Designing a minibinder for a LysR family substrate-binding domain

The target, a LysR family substrate-binding domain-containing protein from Thermomonosporaceae: MSAATRRTRRAAQTAPRLVVTAKPGVATDLLRRILDTYATQPDAPATEIVLSGFGEQATMVRDGRADLAIVGSPFDDKGLDVEPLLSEPRVAALPVRHELTHRTTLSCHDIADLPVPRCPTSSAAIYAYWSGRDIASARTEDGMDEASATGPTVYDSAQLLEAVALGQAVALIPRSLAQRNSRADIAYRPVQDASPYLLGIAWRAGIRSTPIARLVRTAIEITAAGSEGVPGRELSGV

The starting binder, 77 residues long: DDDDDDDDDDDEFDREFRKARRASLFRSFRMLYKFYGPKYKFYASQGDWELLELLRREFRRERRELLRRYRDVFEED

Here is the predicted structure of the unmutated complex.
């Protein structure tokens, strides 16, 4: 078999591109690091990142528009396999003139009755999480009641931050989103009892694909090395 | 091509996921404690023993689910 024939055959049989979806921000930054490492591995297929908005990642994997997704908990994991990757604290994003900006740190109780941005695809559990009502101290009155929600509907992080800047809502967001979005019209405050923001990697349940398995392993190893072993790297954070 | 290649892919798939699942087990326990630790300290500082008991029940439930999810890792060894 000639070298030309082998080369032509190999080009015609190039492995399918893997499509990975994520929201803009920390999930995309993490995904880029994962894919850069993945690309150095033998026989790794080409990859493509597709950005998606709030609540879209799981659906895109289920309907085949993506092979994998970086997902934030909570989400509907029906039909998906998920491996956890990392966690980070959440902070309150406040209108810069909000009364709560006079405090250096907050609790979920402080924001429990304030308007919070809504995602149109939210379940009661997802709304409870993003409003800080997923912890017991915030649930003491009536639990999770979507009918009492008063915040604006938003479809992405940019709209969420604009709603906060306009004074329409207070938002409980990942610290990394706050770090990427320094704005004169928004103040950020730690929330001492807020549950963390959890990121994982998801794919369709039951798929047995070695390229996907290797990508998932790479993701776990990248995030394990960053948080596992170095004393002091796991800082006493917010 | 199709028949024998599928067997090799399954073995490689199992090896790759076994390695990943061991790393993920340690990570998942660390994430679990990182999630519940600050909550416990906060409620303890407030003297909210009823909320502490509810938190302990949630923690035990989540830990049990985590152990169940990774049962295959323990049985492999």
């Amino acid at each position: 078999m000639s070298a030309a024939t082998r080369r032509t055959r190999r080009a015609a049989q190039t492995a399918p591109r893997l499509v990975v979806t994520a929201k803009p921000g920390v999930a995309t930054d993490l995904l880029r690091r994962i894919l850069d490492t993945y690309a150095t591995q033998p026989d790794a297929p080409a990859t493509e990142i597709v950005l998606s908005g709030f609540g879209e990642q799981a659906t895109m994997v289920r309907d085949g528009r993506a092979d994998l997704a970086i997902v934030g908990s909570p989400f509907d994991d029906k039909g998906l396999d998920v491996e956890p990757l990392l966690s980070e604290p959440r902070v309150a994003a406040l209108p810069v003139r909000h009364e709560l900006t006079h405090r250096t740190t907050l609790s979920c109780h402080d924001i429990a009755d304030l308007p919070v941005p809504r995602c149109p695809t939210s379940s009661a559990a997802i709304y409870a999480y993003w409003s800080g009502r997923d912890i017991a101290s915030a649930r003491t009155e009536d639990g999770m009641d979507e009918a009492s929600a008063t915040g604006p509907t938003v479809y992405d992080s940019a709209q969420l931050l604009e709603a906060v800047a306009l004074g329409q809502a207070v938002a409980l967001i990942p610290r990394s989103l706050a770090q990427r979005n320094s704005r004169a019209d928004i103040a950020y405050r730690p929330v001492q009892d807020a549950s963390p923001y959890l990121l994982g990697i998801a794919w369709r349940a039951g798929i047995r694909s070695t390229p996907i398995a290797r990508l998932v392993r790479t993701a776990i190893e990248i995030t394990a090395a960053g948080s596992e072993g170095v004393p002091g790297r796991e800082l006493s954070g917010v | 091509d199709d028949d024998d290649d599928d067997d090799d892919d399954d073995d490689e798939f199992d090896r790759e996921f076994r390695k990943a699942r061991r790393a993920s087990l340690f990570r998942s326990f660390r994430m679990l404690y990182k999630f519940y630790g600050p909550k416990y300290k906060f409620y303890a500082s407030q003297g909210d023993w009823e909320l502490l008991e509810l938190l302990r029940r949630e923690f035990r439930r989540e830990r049990r689910e985590l152990l169940r999810r990774y049962r295959d890792v323990f049985e492999e060894d």

The site spans a target helix running through T210 to A224, strand residues V82 to S87, and loops around I135 and D193. Every structure and outcome here is computed, and no binding has been measured. The starting binder, which has no reliable predicted pose, is the current lead to begin with. Swaps are always in the binder.

What happens with R to K at position 27, in the first helix, and L to I at position 51, in the second?

Result: The design ranks about level with the start, which remains the current lead. K27 hydrogen-bonds to target T223 and the backbone of P84 and L85, and packs against L85, while I51 grazes target I135. These contacts bring no clear advantage.

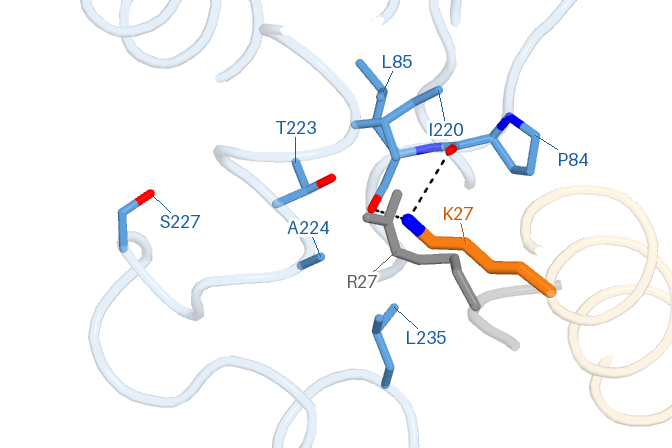
R to K at position 27 near target P84, L85 and T223, with the old side chain gray, the new one orange and target residues blue. Here and below, any dashes link polar atoms that lie close in one sampled model; the description keeps to bonds found in a majority of the models.

How does the binder fare with F to G at position 13 and S to D at position 24, both in the first helix?

Result: It ranks lower. Neither version has a dependable pose, so contacts cannot explain the drop. Glycine removes an aromatic ring and aspartate adds a charge, and either could matter.

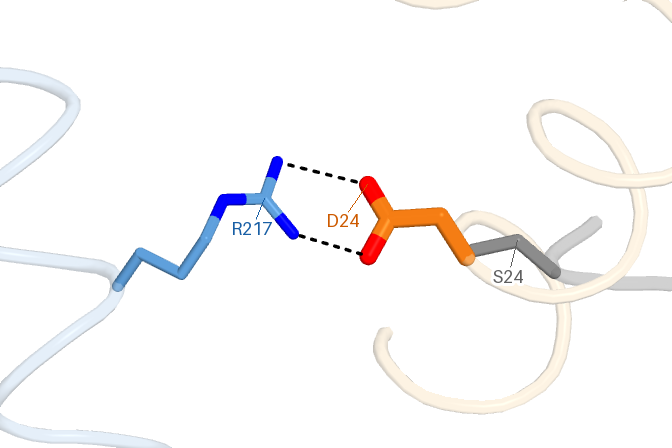
S to D at position 24 with target R217, the old binder overlaid on the new pose.

What about F to Y at position 13 with S to G at position 24?

Result: This design ranks higher and becomes the current lead. A pose emerges in which Y13 lies against target R208, S209 and A213, its backbone hydrogen-bonding to T210. G24 only brushes target E83 and I220. The ring may provide an anchor while glycine allows a close approach, but their effects cannot be separated.

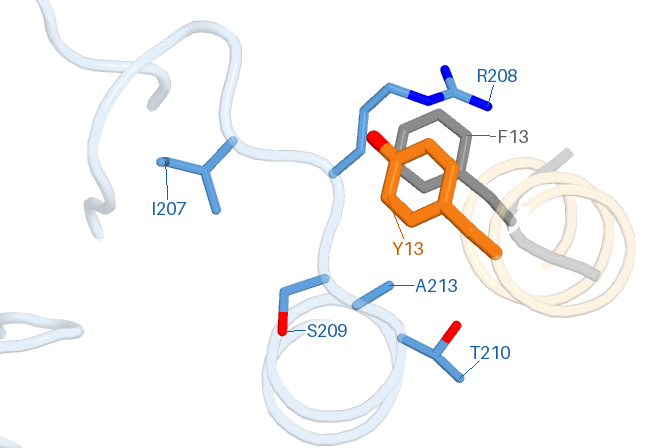
F to Y at position 13 beside target R208, S209, T210 and A213.

What follows from S to P at position 28, L to E at position 54 and R to Y at position 69?

Result: The design ranks far lower, with no reliable pose. S28 has only slight contact with target P84, and L54 and R69, in the second helix, have no consistent target partner. Proline may disrupt the first helix, though the other swaps could contribute.

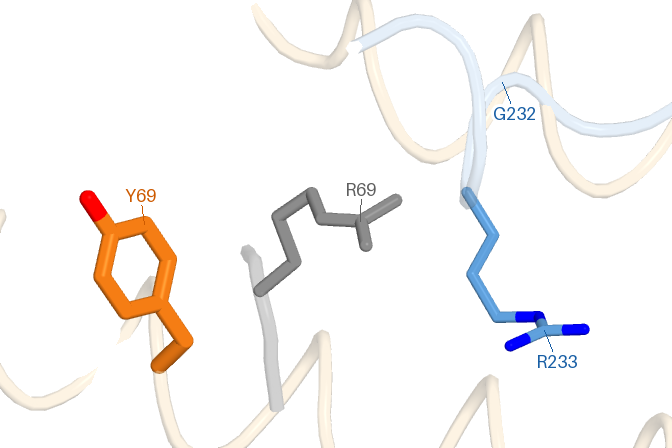
R to Y at position 69 near target G232 and R233, the variant overlaid on the earlier pose.

How do Y to W at position 13 and R to Y at position 27 compare with the current lead?

Result: They rank lower, and the pose becomes uncertain. In the current lead, Y13 sits against target R208, S209 and A213, while R27 hydrogen-bonds to the backbone of target P84 and L85 and packs on L85, I220, T223 and A224. Either new ring may fit its space poorly.

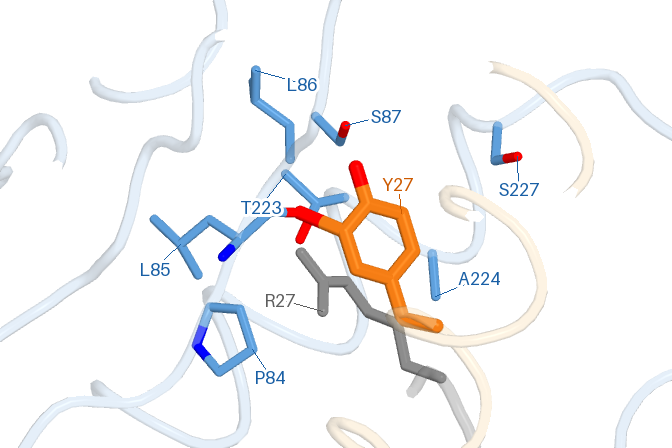
R to Y at position 27 among target P84, L85, T223 and A224.

What comes of E to T at position 16, A to I at position 23 and M to F at position 31?

Result: The design ranks far higher, and all three swaps enter the current lead. T16 gives up glutamate's salt bridges to target R214 and R217 but packs against both and A213. I23 keeps alanine's contact with target I220. Where M31 touched target L86 and P231, F31 covers P84 through S87 and L198.

The pose also shifts, bringing binder F17 onto target W203 and binder F35 onto target S195, while Y13 loses its backbone hydrogen bond. Broader nonpolar packing plausibly drives the gain, though no single swap can be credited.

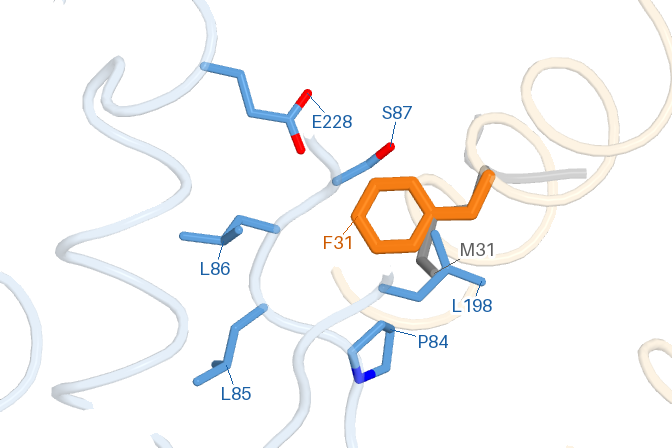
M to F at position 31 near target P84 to S87 and L198, the old binder overlaid on the new pose.

Where do Y to D at position 33 and K to Q at position 39 leave the design?

Result: It ranks lower. Position 33 has no lasting target contact either way. K39 forms a salt bridge with target D134, hydrogen-bonds to the D193 backbone and packs on I135 and S195. Neutral Q39 keeps only I135 and adds a hydrogen bond to the target A136 backbone. Losing the positive charge near these acidic loops is a likely cost, despite new contacts between binder Y43 and target S137.

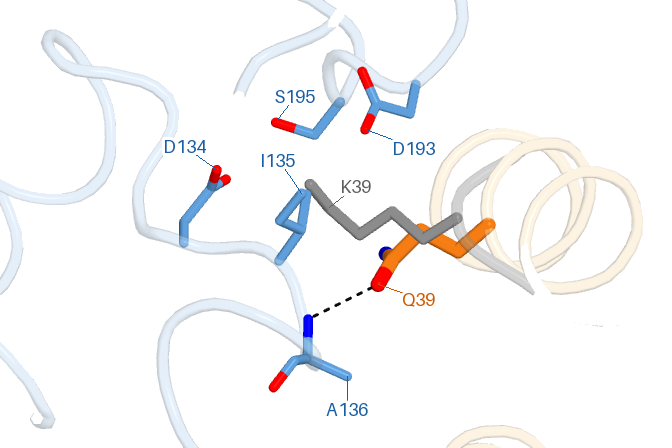
K to Q at position 39 with target D134, I135, A136, D193 and S195.

What is the effect of F to K at position 17 and R to I at position 21?

Result: The design ranks much lower and has no trustworthy pose. F17 packs on target W203 and A213, and R21 forms a salt bridge with target E83. The swaps put a charge at a nonpolar contact and remove one from an ion pair, so either could be responsible.

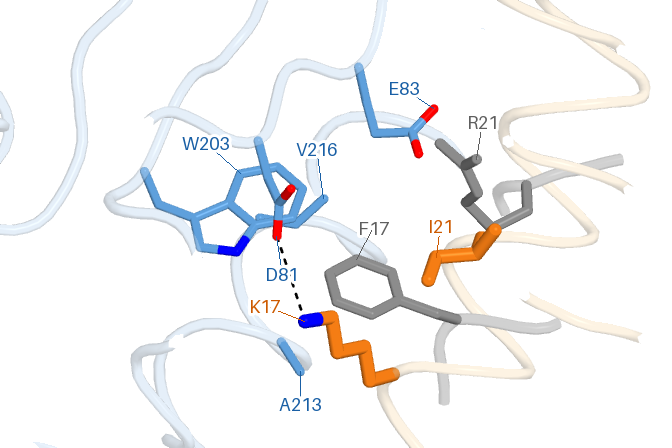
F to K at position 17 and R to I at position 21 near target E83, W203 and A213.

And S to N at position 28 with P to K at position 38?

Result: This pair ranks far lower, leaving no settled pose. S28 just grazes target P84, as P38 does target Q192 and D193, so lost contacts explain little. Asparagine might crowd the strand, or replacing proline might reshape the first helix.

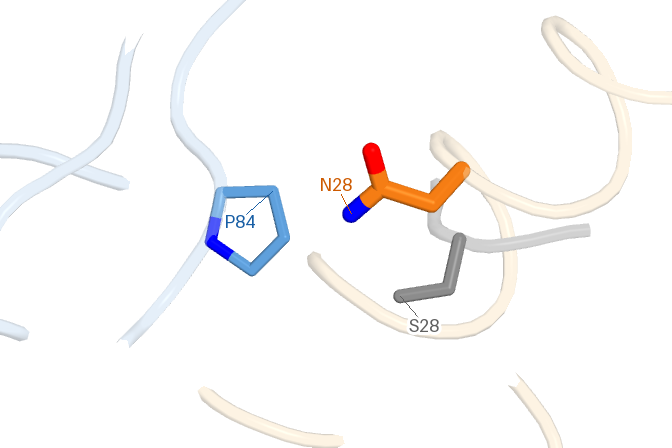
S to N at position 28 beside target P84.

What if P to K at position 38 comes with Y to F at position 70?

Result: The design ranks far lower, again without a reliable pose. Y70, in the second helix, packs against target E83 and hydrogen-bonds to it through a hydroxyl that phenylalanine lacks. That loss is a plausible cause, but K38 is also suspect, having appeared in the previous design.

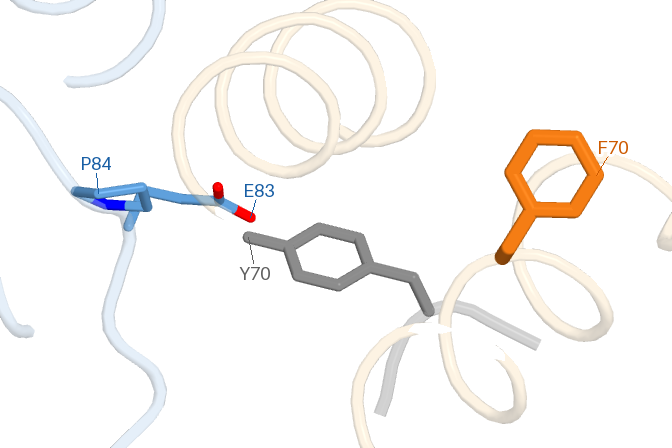
Y to F at position 70 near target E83 and P84, the variant overlaid on the earlier pose.

How does A to Q at position 20 fare alongside Y to F at position 70?

Result: The combination ranks far lower, and no clear pose remains. A20 lightly touches target E83, R217 and I220, where glutamine may lack room. The Y70 hydroxyl is missing again, but since that swap never appears alone, its share is uncertain.

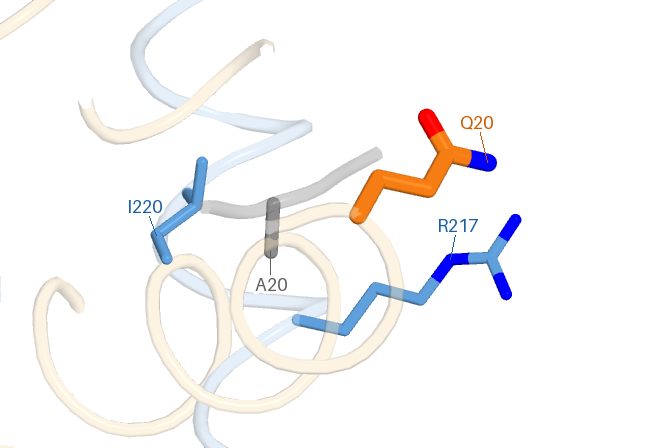
A to Q at position 20 near target R217 and I220, the variant overlaid on the earlier pose.

What do R to L at position 27 and L to I at position 54 do?

Result: The design ranks higher and takes over as the current lead. L27 gives up arginine's hydrogen bonds to target T223 and the P84 and I220 backbone, yet still packs on P84, I220 and A224. That nonpolar patch may suit leucine better than a charged side chain. Position 54 trades packing on target A138 for a light touch on I135, and its contribution is unknown. Binder I23 gains target E221, while binder K39 exchanges its D134 salt bridge for a hydrogen bond to target S195.

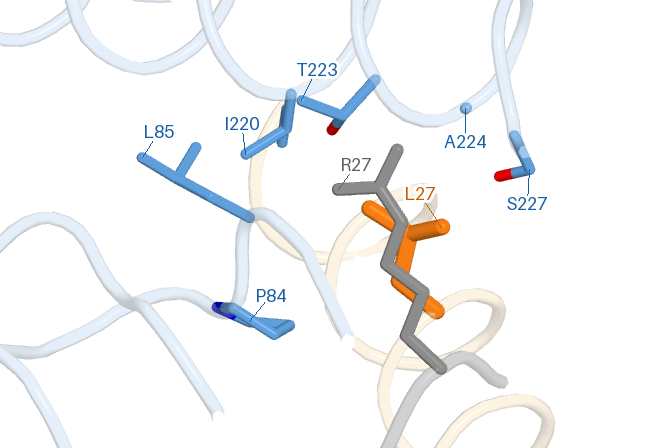
R to L at position 27 among target P84, I220, T223 and A224.

What happens with R to K at position 30 and F to Y at position 59?

Result: The ranking barely moves, and the current lead stays. R30 skims target S227, P231 and G232, K30 skims only S227, and position 59 has no regular target contact. A new hydrogen bond from binder K34 to the target S87 backbone brings no evident benefit.

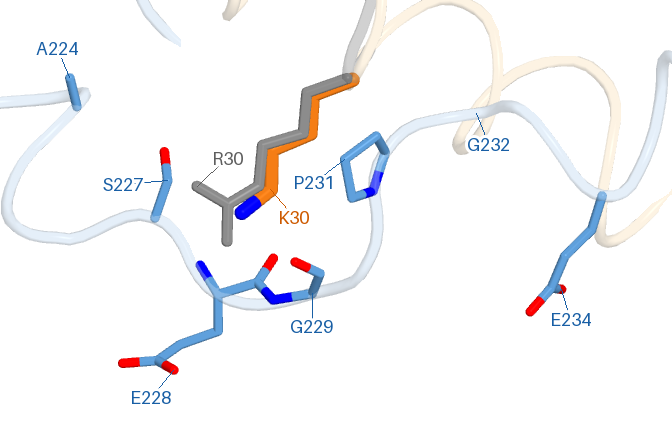
R to K at position 30 near target S227, P231 and G232.

How about Y to F at position 36, K to Q at position 39 and E to N at position 58?

Result: This design ranks lower. Q39 keeps the hydrogen bond to the target D193 backbone but loses lysine's contacts with I135 and S195. Position 36 stays without a consistent target partner, and position 58 only brushes the target's I135 loop before and after. Both designs with Q39 rank lower, suggesting that lysine's reach and charge matter.

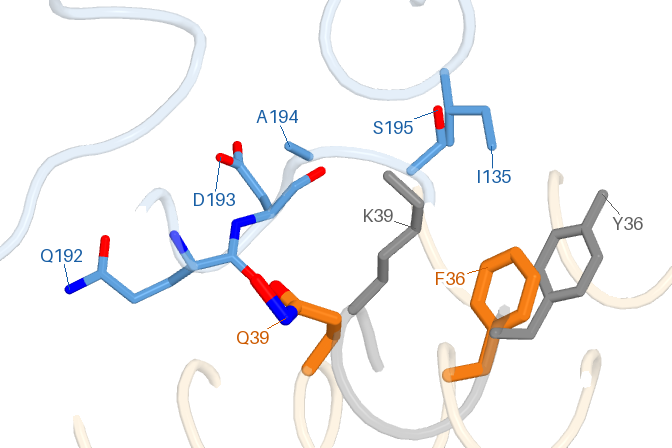
K to Q at position 39 and Y to F at position 36, with target I135, D193 and S195.

What follows when R to K at position 30 joins Y to D at position 33?

Result: The design ranks about the same, so neither swap is kept. K30 grazes target E228, and position 33 still has no stable target contact. This tolerance of D33 points further toward Q39 as the cause of the earlier drop.

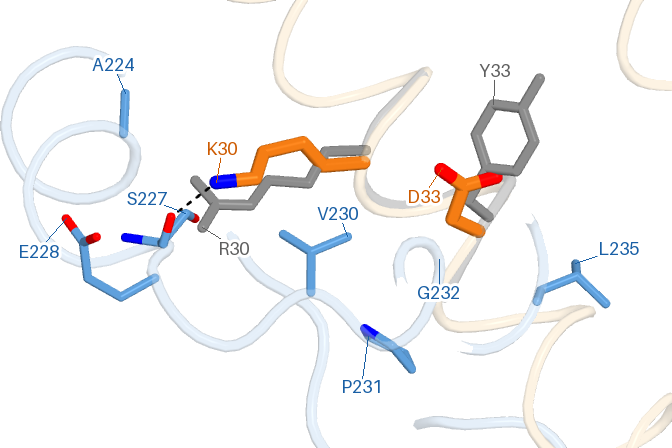
R to K at position 30 and Y to D at position 33, with target S227, E228 and P231.

The best design overall ranks far higher than the start and has a confident predicted interface. It carries Y13, T16, I23, G24, L27, F31 and I54: DDDDDDDDDDDEYDRTFRKARRIGLFLSFRFLYKFYGPKYKFYASQGDWELLEILRREFRRERRELLRRYRDVFEED

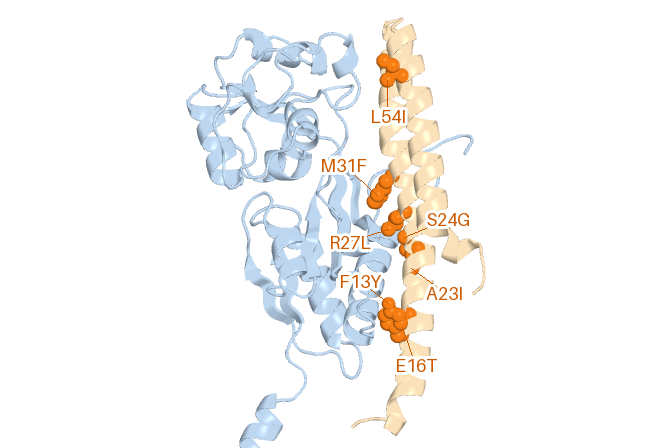
The final complex, with the target pale blue, the binder pale orange and side chains that differ from the start as orange spheres.

The predictions favor a binder whose first helix carries most of the interface. They favor aromatic rings at binder positions 13, 17, 31 and 35, meeting target R208 to A213, W203, P84 to S87, and S195 and P196, respectively. Between these, T16 packs against target R214 and R217, and aliphatic I23 and L27 cover target I220. Polar partners complete the modelled interface: binder D10 and D14 with target R208, binder E12 with target R214, binder R21 and Y70 with target E83, and binder K39 with target D193 and S195.

The predictions also favor small residues at binder positions 20, 24 and 28 and retaining P38, while positions 30, 33 and 59 appear tolerant. They argue against glycine or tryptophan at 13, lysine at 17, isoleucine at 21, tyrosine at 27, proline at 28, glutamine at 39 and phenylalanine at 70. Because every swap comes with others, each of these preferences remains an inference.